# Editing a minibinder against a DUF4180 protein

The target is a DUF4180 domain-containing protein from Bacteroidota.

Target sequence: MEFIEHKTKNGLVVEVKTDLVLKELQDFIDILGNAYYLGANGIVVQSQDLHNDFFELKTKLAGEILQKFSNYRQKLAIIGNYDNIESKSLNDFIRESNKFGNILFVSCLEDAFVSLQ

Starting binder: DLDHVDEALARIARFNAEDLVALVERVRRAKARVEANPGSPDADRDRDRLVDLAFRALYRKAELEDQEQ

Backbone model:
């Protein structure tokens, strides 16, 4: 797991690069710890690095993981393709989460930098 | 308001979708007020509690909508 540092005008953004599937709570605690050590103001991950169950609301996997980011005062941007989601409940969650501005679902890295301000 | 954060957290499972929408809006406004006064000794703790409440409300609302589908 590698942490790529991006200096932005609102602080340091840390991009997570990994070939591993991020599923276990410890994986995300490790990300939060490294981001804290680096002085990050925001964290970026790719949706493709998340376990398939992450976007299955009934598994509660996303709920448990994202709660840790909120508790540790870290903003998170998840890069992915959200244009073709058929689940109304998931679409509504993504829209509302984007409005709140702490956990963000975006389409590219540049949008992540803009949104993590 | 901040005085009701713990009560809201304890009752989230009982709220319907309309209650959760209203709660998120109240939390958003409360968070804005906390961020406008960053010099308060409790500002960071208050912000963290509001962020957690908003997330739990948003996720619970999504669960309810998923169950109804």
């Amino acid at each position: 797991m590698e942490f790529i540092e991006h200096k932005t005008k609102n602080g340091l953004v840390v991009e997570v690069k990994t070939d591993l599937v991020l599923k276990e709570l410890q994986d995300f605690i490790d990300i939060l710890g490294n981001a804290y050590y680096l002085g990050a103001n925001g964290i970026v991950v790719q949706s493709q690095d998340l376990h398939n169950d992450f976007f299955e609301l009934k598994t509660k996997l996303a709920g448990e993981i994202l709660q840790k980011f909120s508790n540790y005062r870290q903003k998170l941007a998840i890069i992915g393709n959200y244009d073709n989601i058929e689940s109304k409940s998931l679409n509504d969650f993504i829209r509302e989460s984007n409005k709140f501005g702490n956990i963000l679902f975006v389409s590219c890295l540049e949008d992540a930098f803009v949104s993590l301000q | 308001d901040l005085d009701h954060v713990d009560e809201a957290l304890a009752r989230i499972a009982r709220f319907n979708a309309e209650d959760l929408v209203a709660l998120v809006e109240r939390v958003r406004r409360a968070k804005a007020r906390v961020e406008a006064n960053p010099g308060s000794p409790d500002a960071d703790r208050d912000r963290d509690r509001l962020v957690d409440l908003a997330f739990r409300a948003l996720y619970r609302k999504a669960e309810l909508e998923d169950q109804e589908q």

Every structure and binding outcome described here is a computational prediction, not a measurement.

## D66H

Binder D66, on helix 3, rests against target L57 and hydrogen-bonds to target S89. Can histidine take its place?

Prediction: The candidate is expected to bind more weakly than the starting design, which remains the running best. No reliable binding pose emerges, so the reason is uncertain, though the ring may fit less well beside S89 than a small carboxylate.

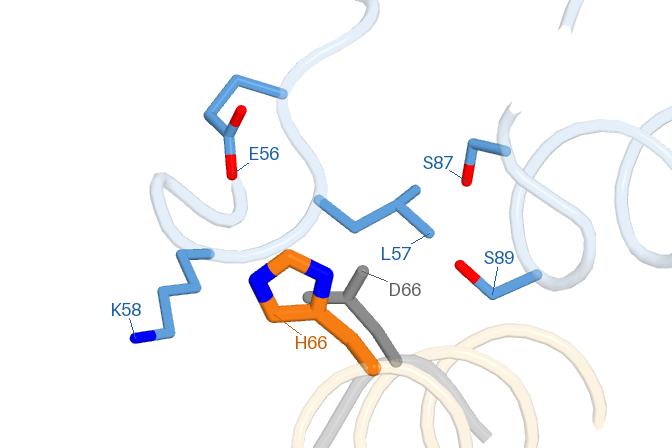
D66H near target L57 and S89, with the old side chain gray, the new one orange and target residues blue. Only one of the repeated predictions is pictured each time, with dashes for its possible hydrogen bonds; the description keeps to bonds found in a majority of the models.

## R45D

Binder R45, also on helix 3, makes no lasting contact with the target. What does reversing its charge do?

Prediction: The score is essentially unchanged, and the edit is not kept. D45 only grazes target R73, probably too lightly for the opposite charges to matter.

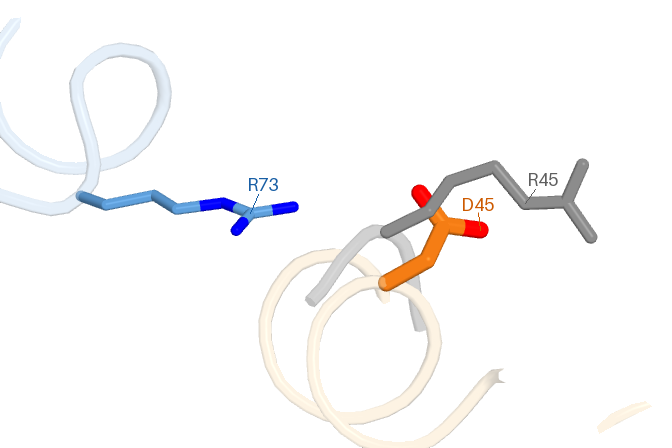
R45D with target R73.

## F55D

On helix 3, binder F55 lies against target G63, L66, Q67 and F93. How does aspartate fare here?

Prediction: This candidate is inferior by the score and is dropped. It has no dependable pose, but placing a charge against a largely nonpolar patch is a plausible cost.

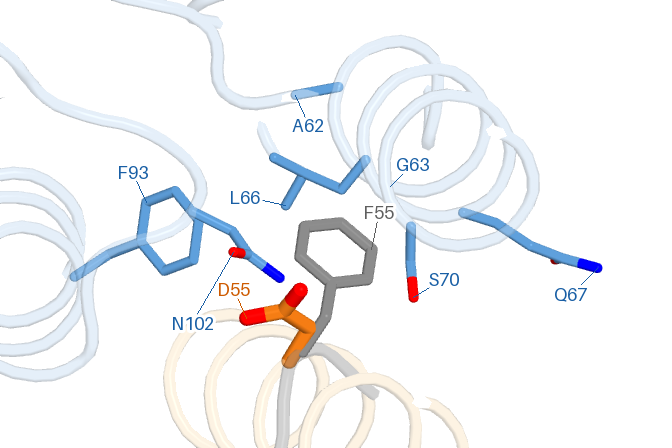
F55D among target G63, L66, Q67 and F93.

## A54F

The methyl group of binder A54, on helix 3, touches target F100. What happens with a phenyl ring added?

Prediction: The candidate is predicted to bind far more tightly and becomes the running best. F54 reaches target E96 and S97 as well as F100, probably filling space that alanine leaves empty. On helix 2, binder R28 gains contact with target K99, and binder K31 hydrogen-bonds to target N102 and the F100 backbone. Some helix 3 contacts loosen.

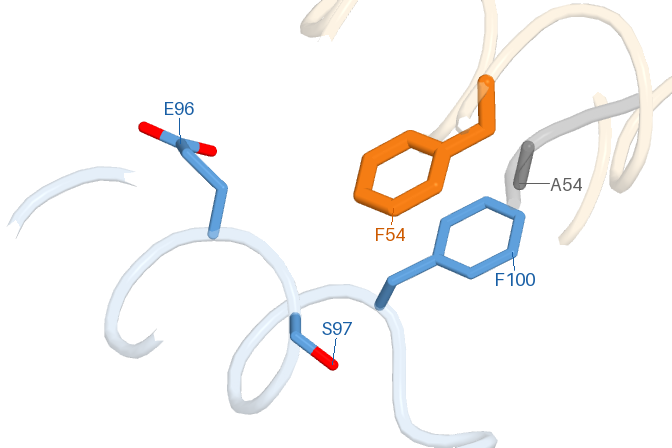
A54F beside target E96, S97 and F100.

## R28Y

Binder R28 lies along target K99 and F100. Does tyrosine suit this spot on helix 2?

Prediction: Binding is modelled as weaker, so R28 stays. Y28 retains both neighbors and adds hydrogen bonds to target E96, while binder K31 loses its bond to target N102 and binder K61 approaches the similarly charged target K88. These changes may outweigh the new bonds.

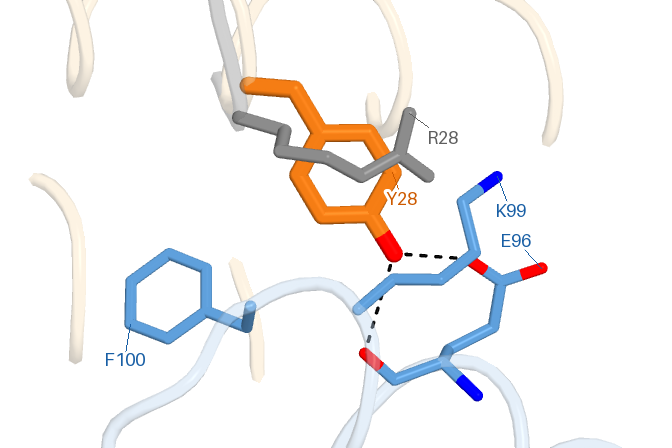
R28Y with target E96, K99 and F100.

## V24L/D48E

Binder V24, on helix 2, just brushes target E96, while binder D48, on helix 3, forms a salt bridge with target R73. What if each grows by one carbon?

Prediction: The pair is superior by the score and becomes the running best. L24 now rests on E96. E48 gives up the salt bridge, lies against target N71 and makes a backbone hydrogen bond to target Q67. Binder R47 also gains a bond to target S70. Extra reach may improve the fit, but neither edit can be credited alone.

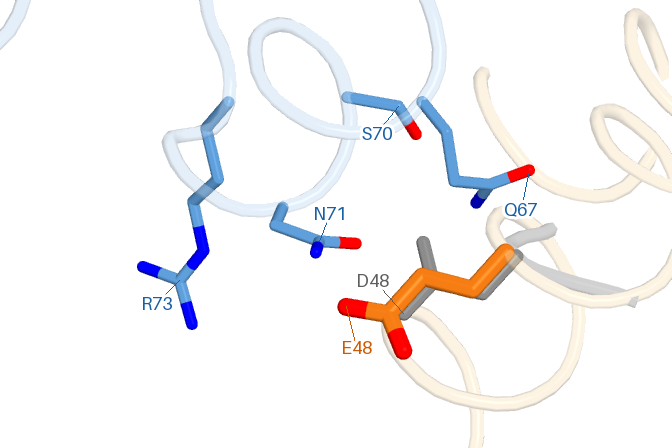
D48E near target Q67, S70, N71 and R73.

## L58K

Binder L58, on helix 3, nestles against target F93 and E96. How does lysine do beside a ring and an acid?

Prediction: The candidate is predicted to bind much more weakly and is set aside. K58 keeps both contacts and hydrogen-bonds to target S97 and the F93 backbone. Those bonds probably cannot repay the cost of pulling a charged group out of water.

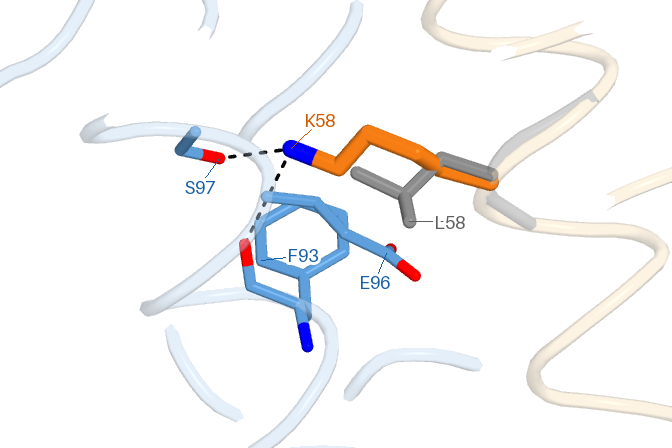
L58K with target F93, E96 and S97.

## L24Q

Binder L24 leans on target E96. Can polar glutamine do the same job?

Prediction: By the score this candidate is inferior, and L24 stays. Q24 finds no stable partner. Binder V27 and R28 lose their hold on target F100, which binder H4 now touches. A nonpolar residue at 24 may help keep helix 2 seated.

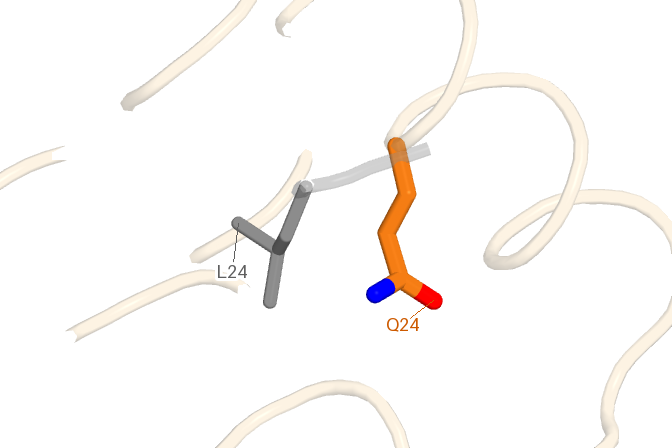
L24Q, with the old binder laid onto the new pose and no target residue close enough to draw.

## R28D/E65Y

Binder R28 contacts target K99 and F100. Binder E65, on helix 3, touches target S89 and the similarly charged D92. What follows from an acid at 28 and a neutral ring at 65?

Prediction: Weaker binding is expected, and neither edit is kept. Y65 retains both contacts without the charge repulsion, but short D28 hardly reaches K99 or F100. That lost packing is a possible cause, although the edits are not separated.

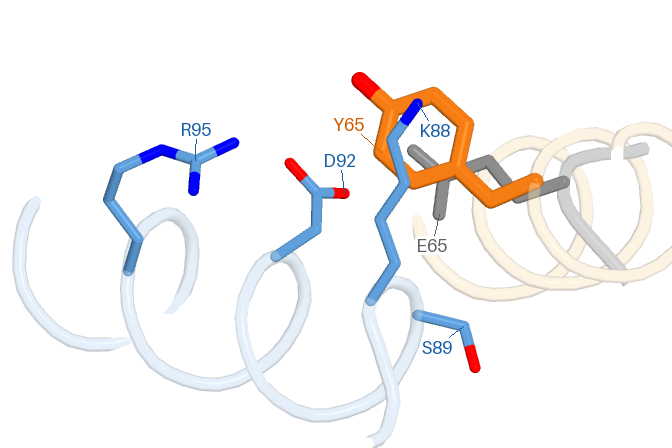
E65Y near target K88, S89, D92 and R95.

## D44R/D66Y

On helix 3, binder D44 forms a salt bridge with target R73, and binder D66 hydrogen-bonds to target S89. What happens when both acids are replaced?

Prediction: The candidate is far inferior by the score and is discarded. R44 puts a positive charge near R73, and Y66 only skims target K58 and S89. Both original interactions vanish, and either loss could contribute.

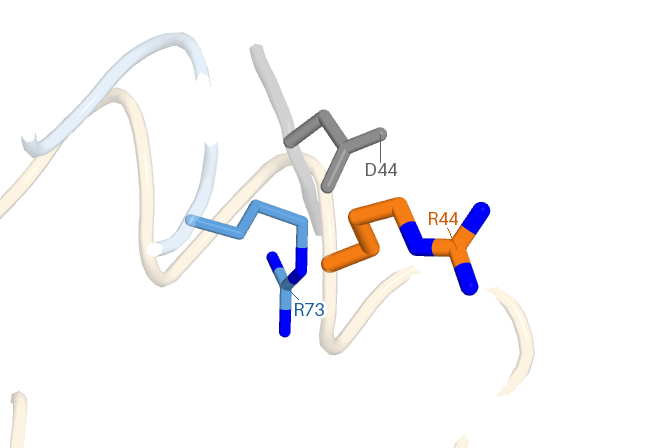
D44R with target R73.

## Y59E/K61T

Binder Y59, on helix 3, covers target L57, K60, G63 and F93 and hydrogen-bonds to the K60 and G63 backbones. Binder K61 pairs with target D92. How do glutamate and threonine compare?

Prediction: Computed binding is about the same, and the running best stands. E59 touches K60 and forms a salt bridge with it, while T61 scarcely meets D92. The new charge pair may offset the lost contacts.

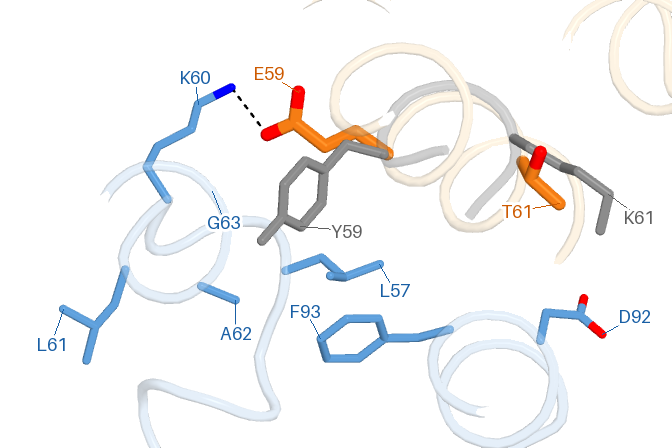
Y59E/K61T with target L57, K60, G63, D92 and F93.

## L58R

Binder L58 sits against target F93 and E96. Does arginine, with its broad, flat charged group, suit the position?

Prediction: Much weaker binding is predicted, and L58 stays. R58 forms a salt bridge with E96, bonds to the target S89 backbone and touches target D92 and F93. Meanwhile binder L24 leaves E96 and binder Y59 leaves F93, suggesting that the long, polar side chain disturbs its neighbors.

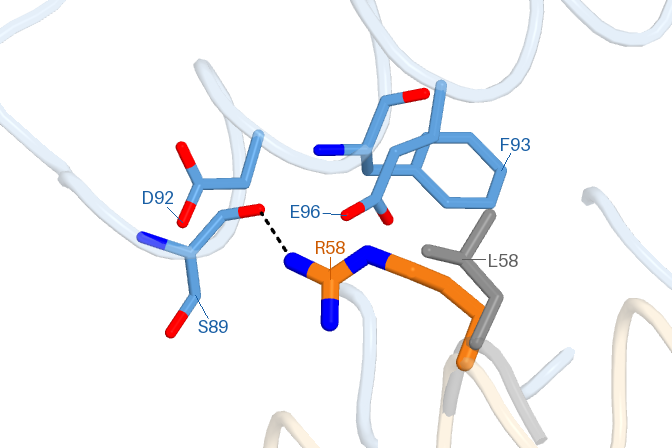
R58 of L58R among target S89, D92, F93 and E96.

## Y59K

Binder Y59 spreads across target L57, K60, G63 and F93. What does a positive charge do here?

Prediction: The candidate comes out inferior by the score and is not retained. K59 touches only target L57 and K58. Like glutamate, it gives up the ring's packing, but it cannot pair with target K60, which may explain the different outcomes.

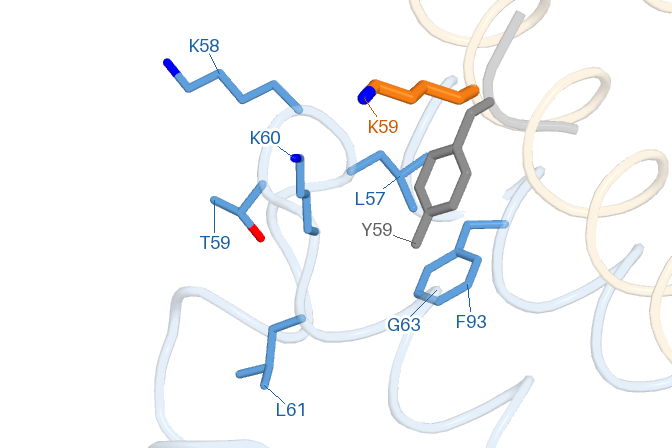
Y59K near target L57, K58, K60, G63 and F93.

## L58Y

Binder L58 contacts target F93 and E96. What about an uncharged aromatic replacement?

Prediction: This candidate is expected to bind far more weakly, leaving the running best in place. Y58 touches target D92, F93 and E96 and bonds to the F93 backbone, but binder L24 and R28 lose contacts. Lysine, arginine and tyrosine are all longer than leucine and polar at the tip, so the site probably favors a compact, nonpolar group.

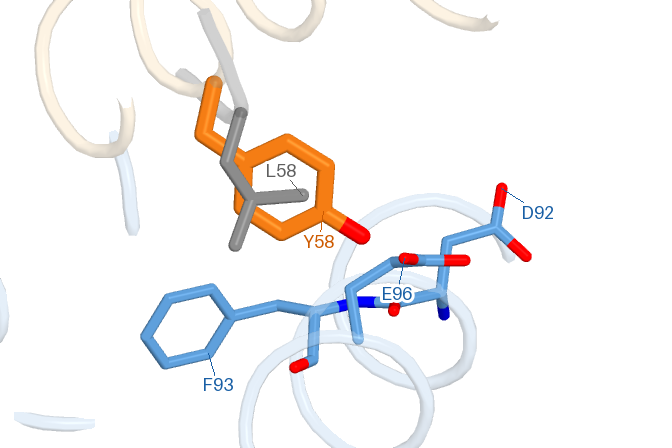
L58Y with target D92, F93 and E96.

## E48P/E65S

Binder E48 contacts target N71 and makes a backbone hydrogen bond to target Q67, while binder E65 touches target S89 and D92. How do proline and serine fare?

Prediction: The score marks the pair as far inferior, and it is dropped. Both new residues have only marginal contact, and binder R47 loses its bonds to target S70. Proline lacks an amide hydrogen and may distort helix 3, though serine could share the blame.

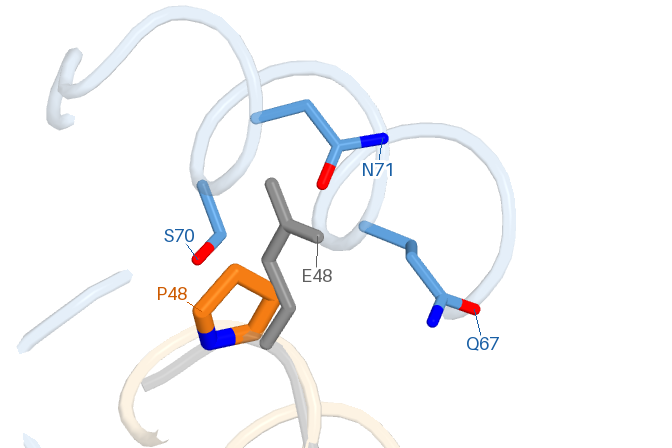
E48P near target Q67, S70 and N71.

## L24V/F55N

Binder L24 rests on target E96, and binder F55 on target G63, L66 and F93. What if both become smaller?

Prediction: Little changes in predicted binding, and the edits are not adopted. V24 still touches E96. N55 contacts G63 and bonds to its backbone, while binder V51 and F54 pick up L66, perhaps compensating for the ring. The earlier F55D result may therefore reflect charge, although that design lacks F54.

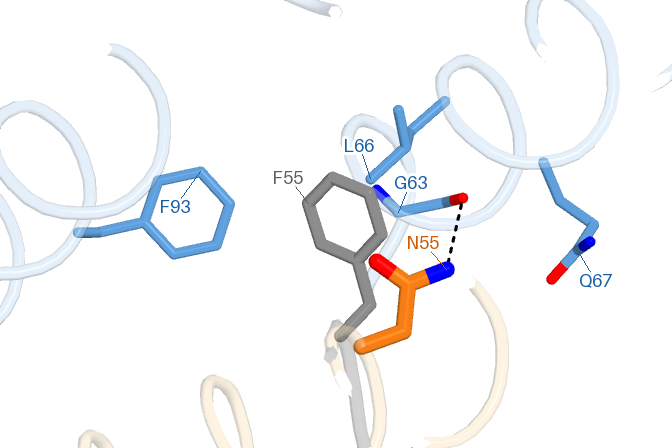
F55N with target G63, L66, Q67 and F93.

## E65Q

Binder E65 touches target S89 and lies close to the negative target D92. Does neutralizing it matter?

Prediction: The candidate is roughly level by the score, so E65 stays. Q65 keeps the S89 contact and loses both the packing and the repulsion with D92. These effects may be small or may cancel.

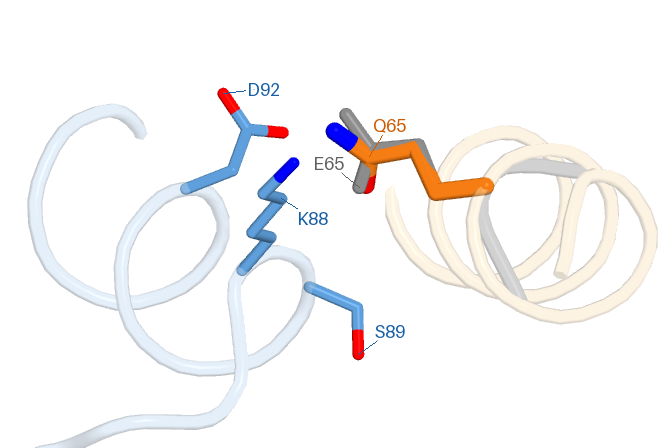
E65Q near target K88, S89 and D92.

## E48D/L50V

Binder E48 meets target Q67 and N71, and binder L50, also on helix 3, lightly touches target F100. What does trimming a carbon from each do?

Prediction: Binding is modelled as far weaker, and neither edit is carried forward. D48 bonds to target S70 and pairs with target R73, but V50 has no lasting contact. The binder shifts, and its L24, V27 and R28 lose contacts. This displacement may be the cost, though it cannot be assigned to either edit.

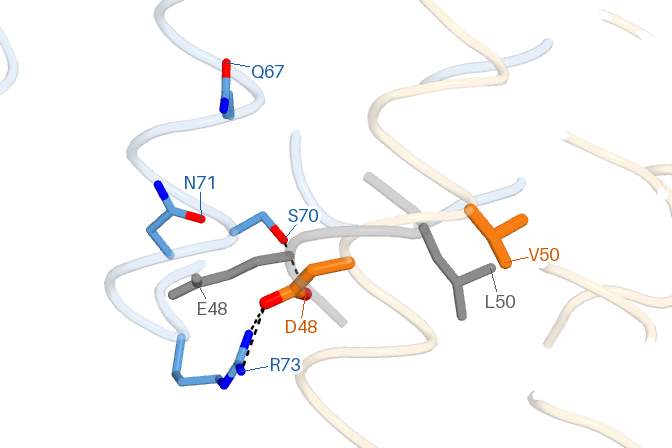
E48D/L50V with target Q67, S70, N71 and R73.

## What this target wants

The overall best design carries V24L/D48E/A54F. It has a confidently modelled interface and is predicted to bind far more tightly than the start.

Final binder: DLDHVDEALARIARFNAEDLVALLERVRRAKARVEANPGSPDADRDRERLVDLFFRALYRKAELEDQEQ

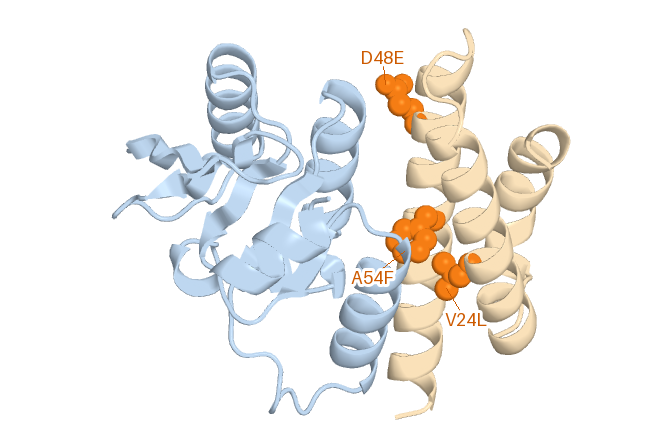
The final complex, with the target pale blue, the binder pale orange and side chains that differ from the start as orange spheres.

The predictions favor a nonpolar center on binder helix 3: phenylalanine at 54 against target F100, and leucine at 58 against target F93 and E96. Binder F55 and Y59 extend this surface, although asparagine at 55 and glutamate at 59 are each tolerated within a paired edit. On helix 2, they favor a nonpolar residue at 24 and arginine at 28, with V27 and K31 also meeting target F100.

Around this center, the favored design keeps binder D44 opposite target R73, E48 beside target Q67 and N71, and D66 at target S89, though the evidence for 44 and 48 comes only from paired edits. Binder position 65 accepts glutamine, and 45 tolerates a charge reversal.

The predictions argue against long, polar-tipped residues at binder position 58, aspartate at 55, lysine at 59, glutamine at 24, tyrosine at 28, rings at 66 and probably proline at 48. Here, extra hydrogen bonds or salt bridges do not appear to make up for disturbed packing.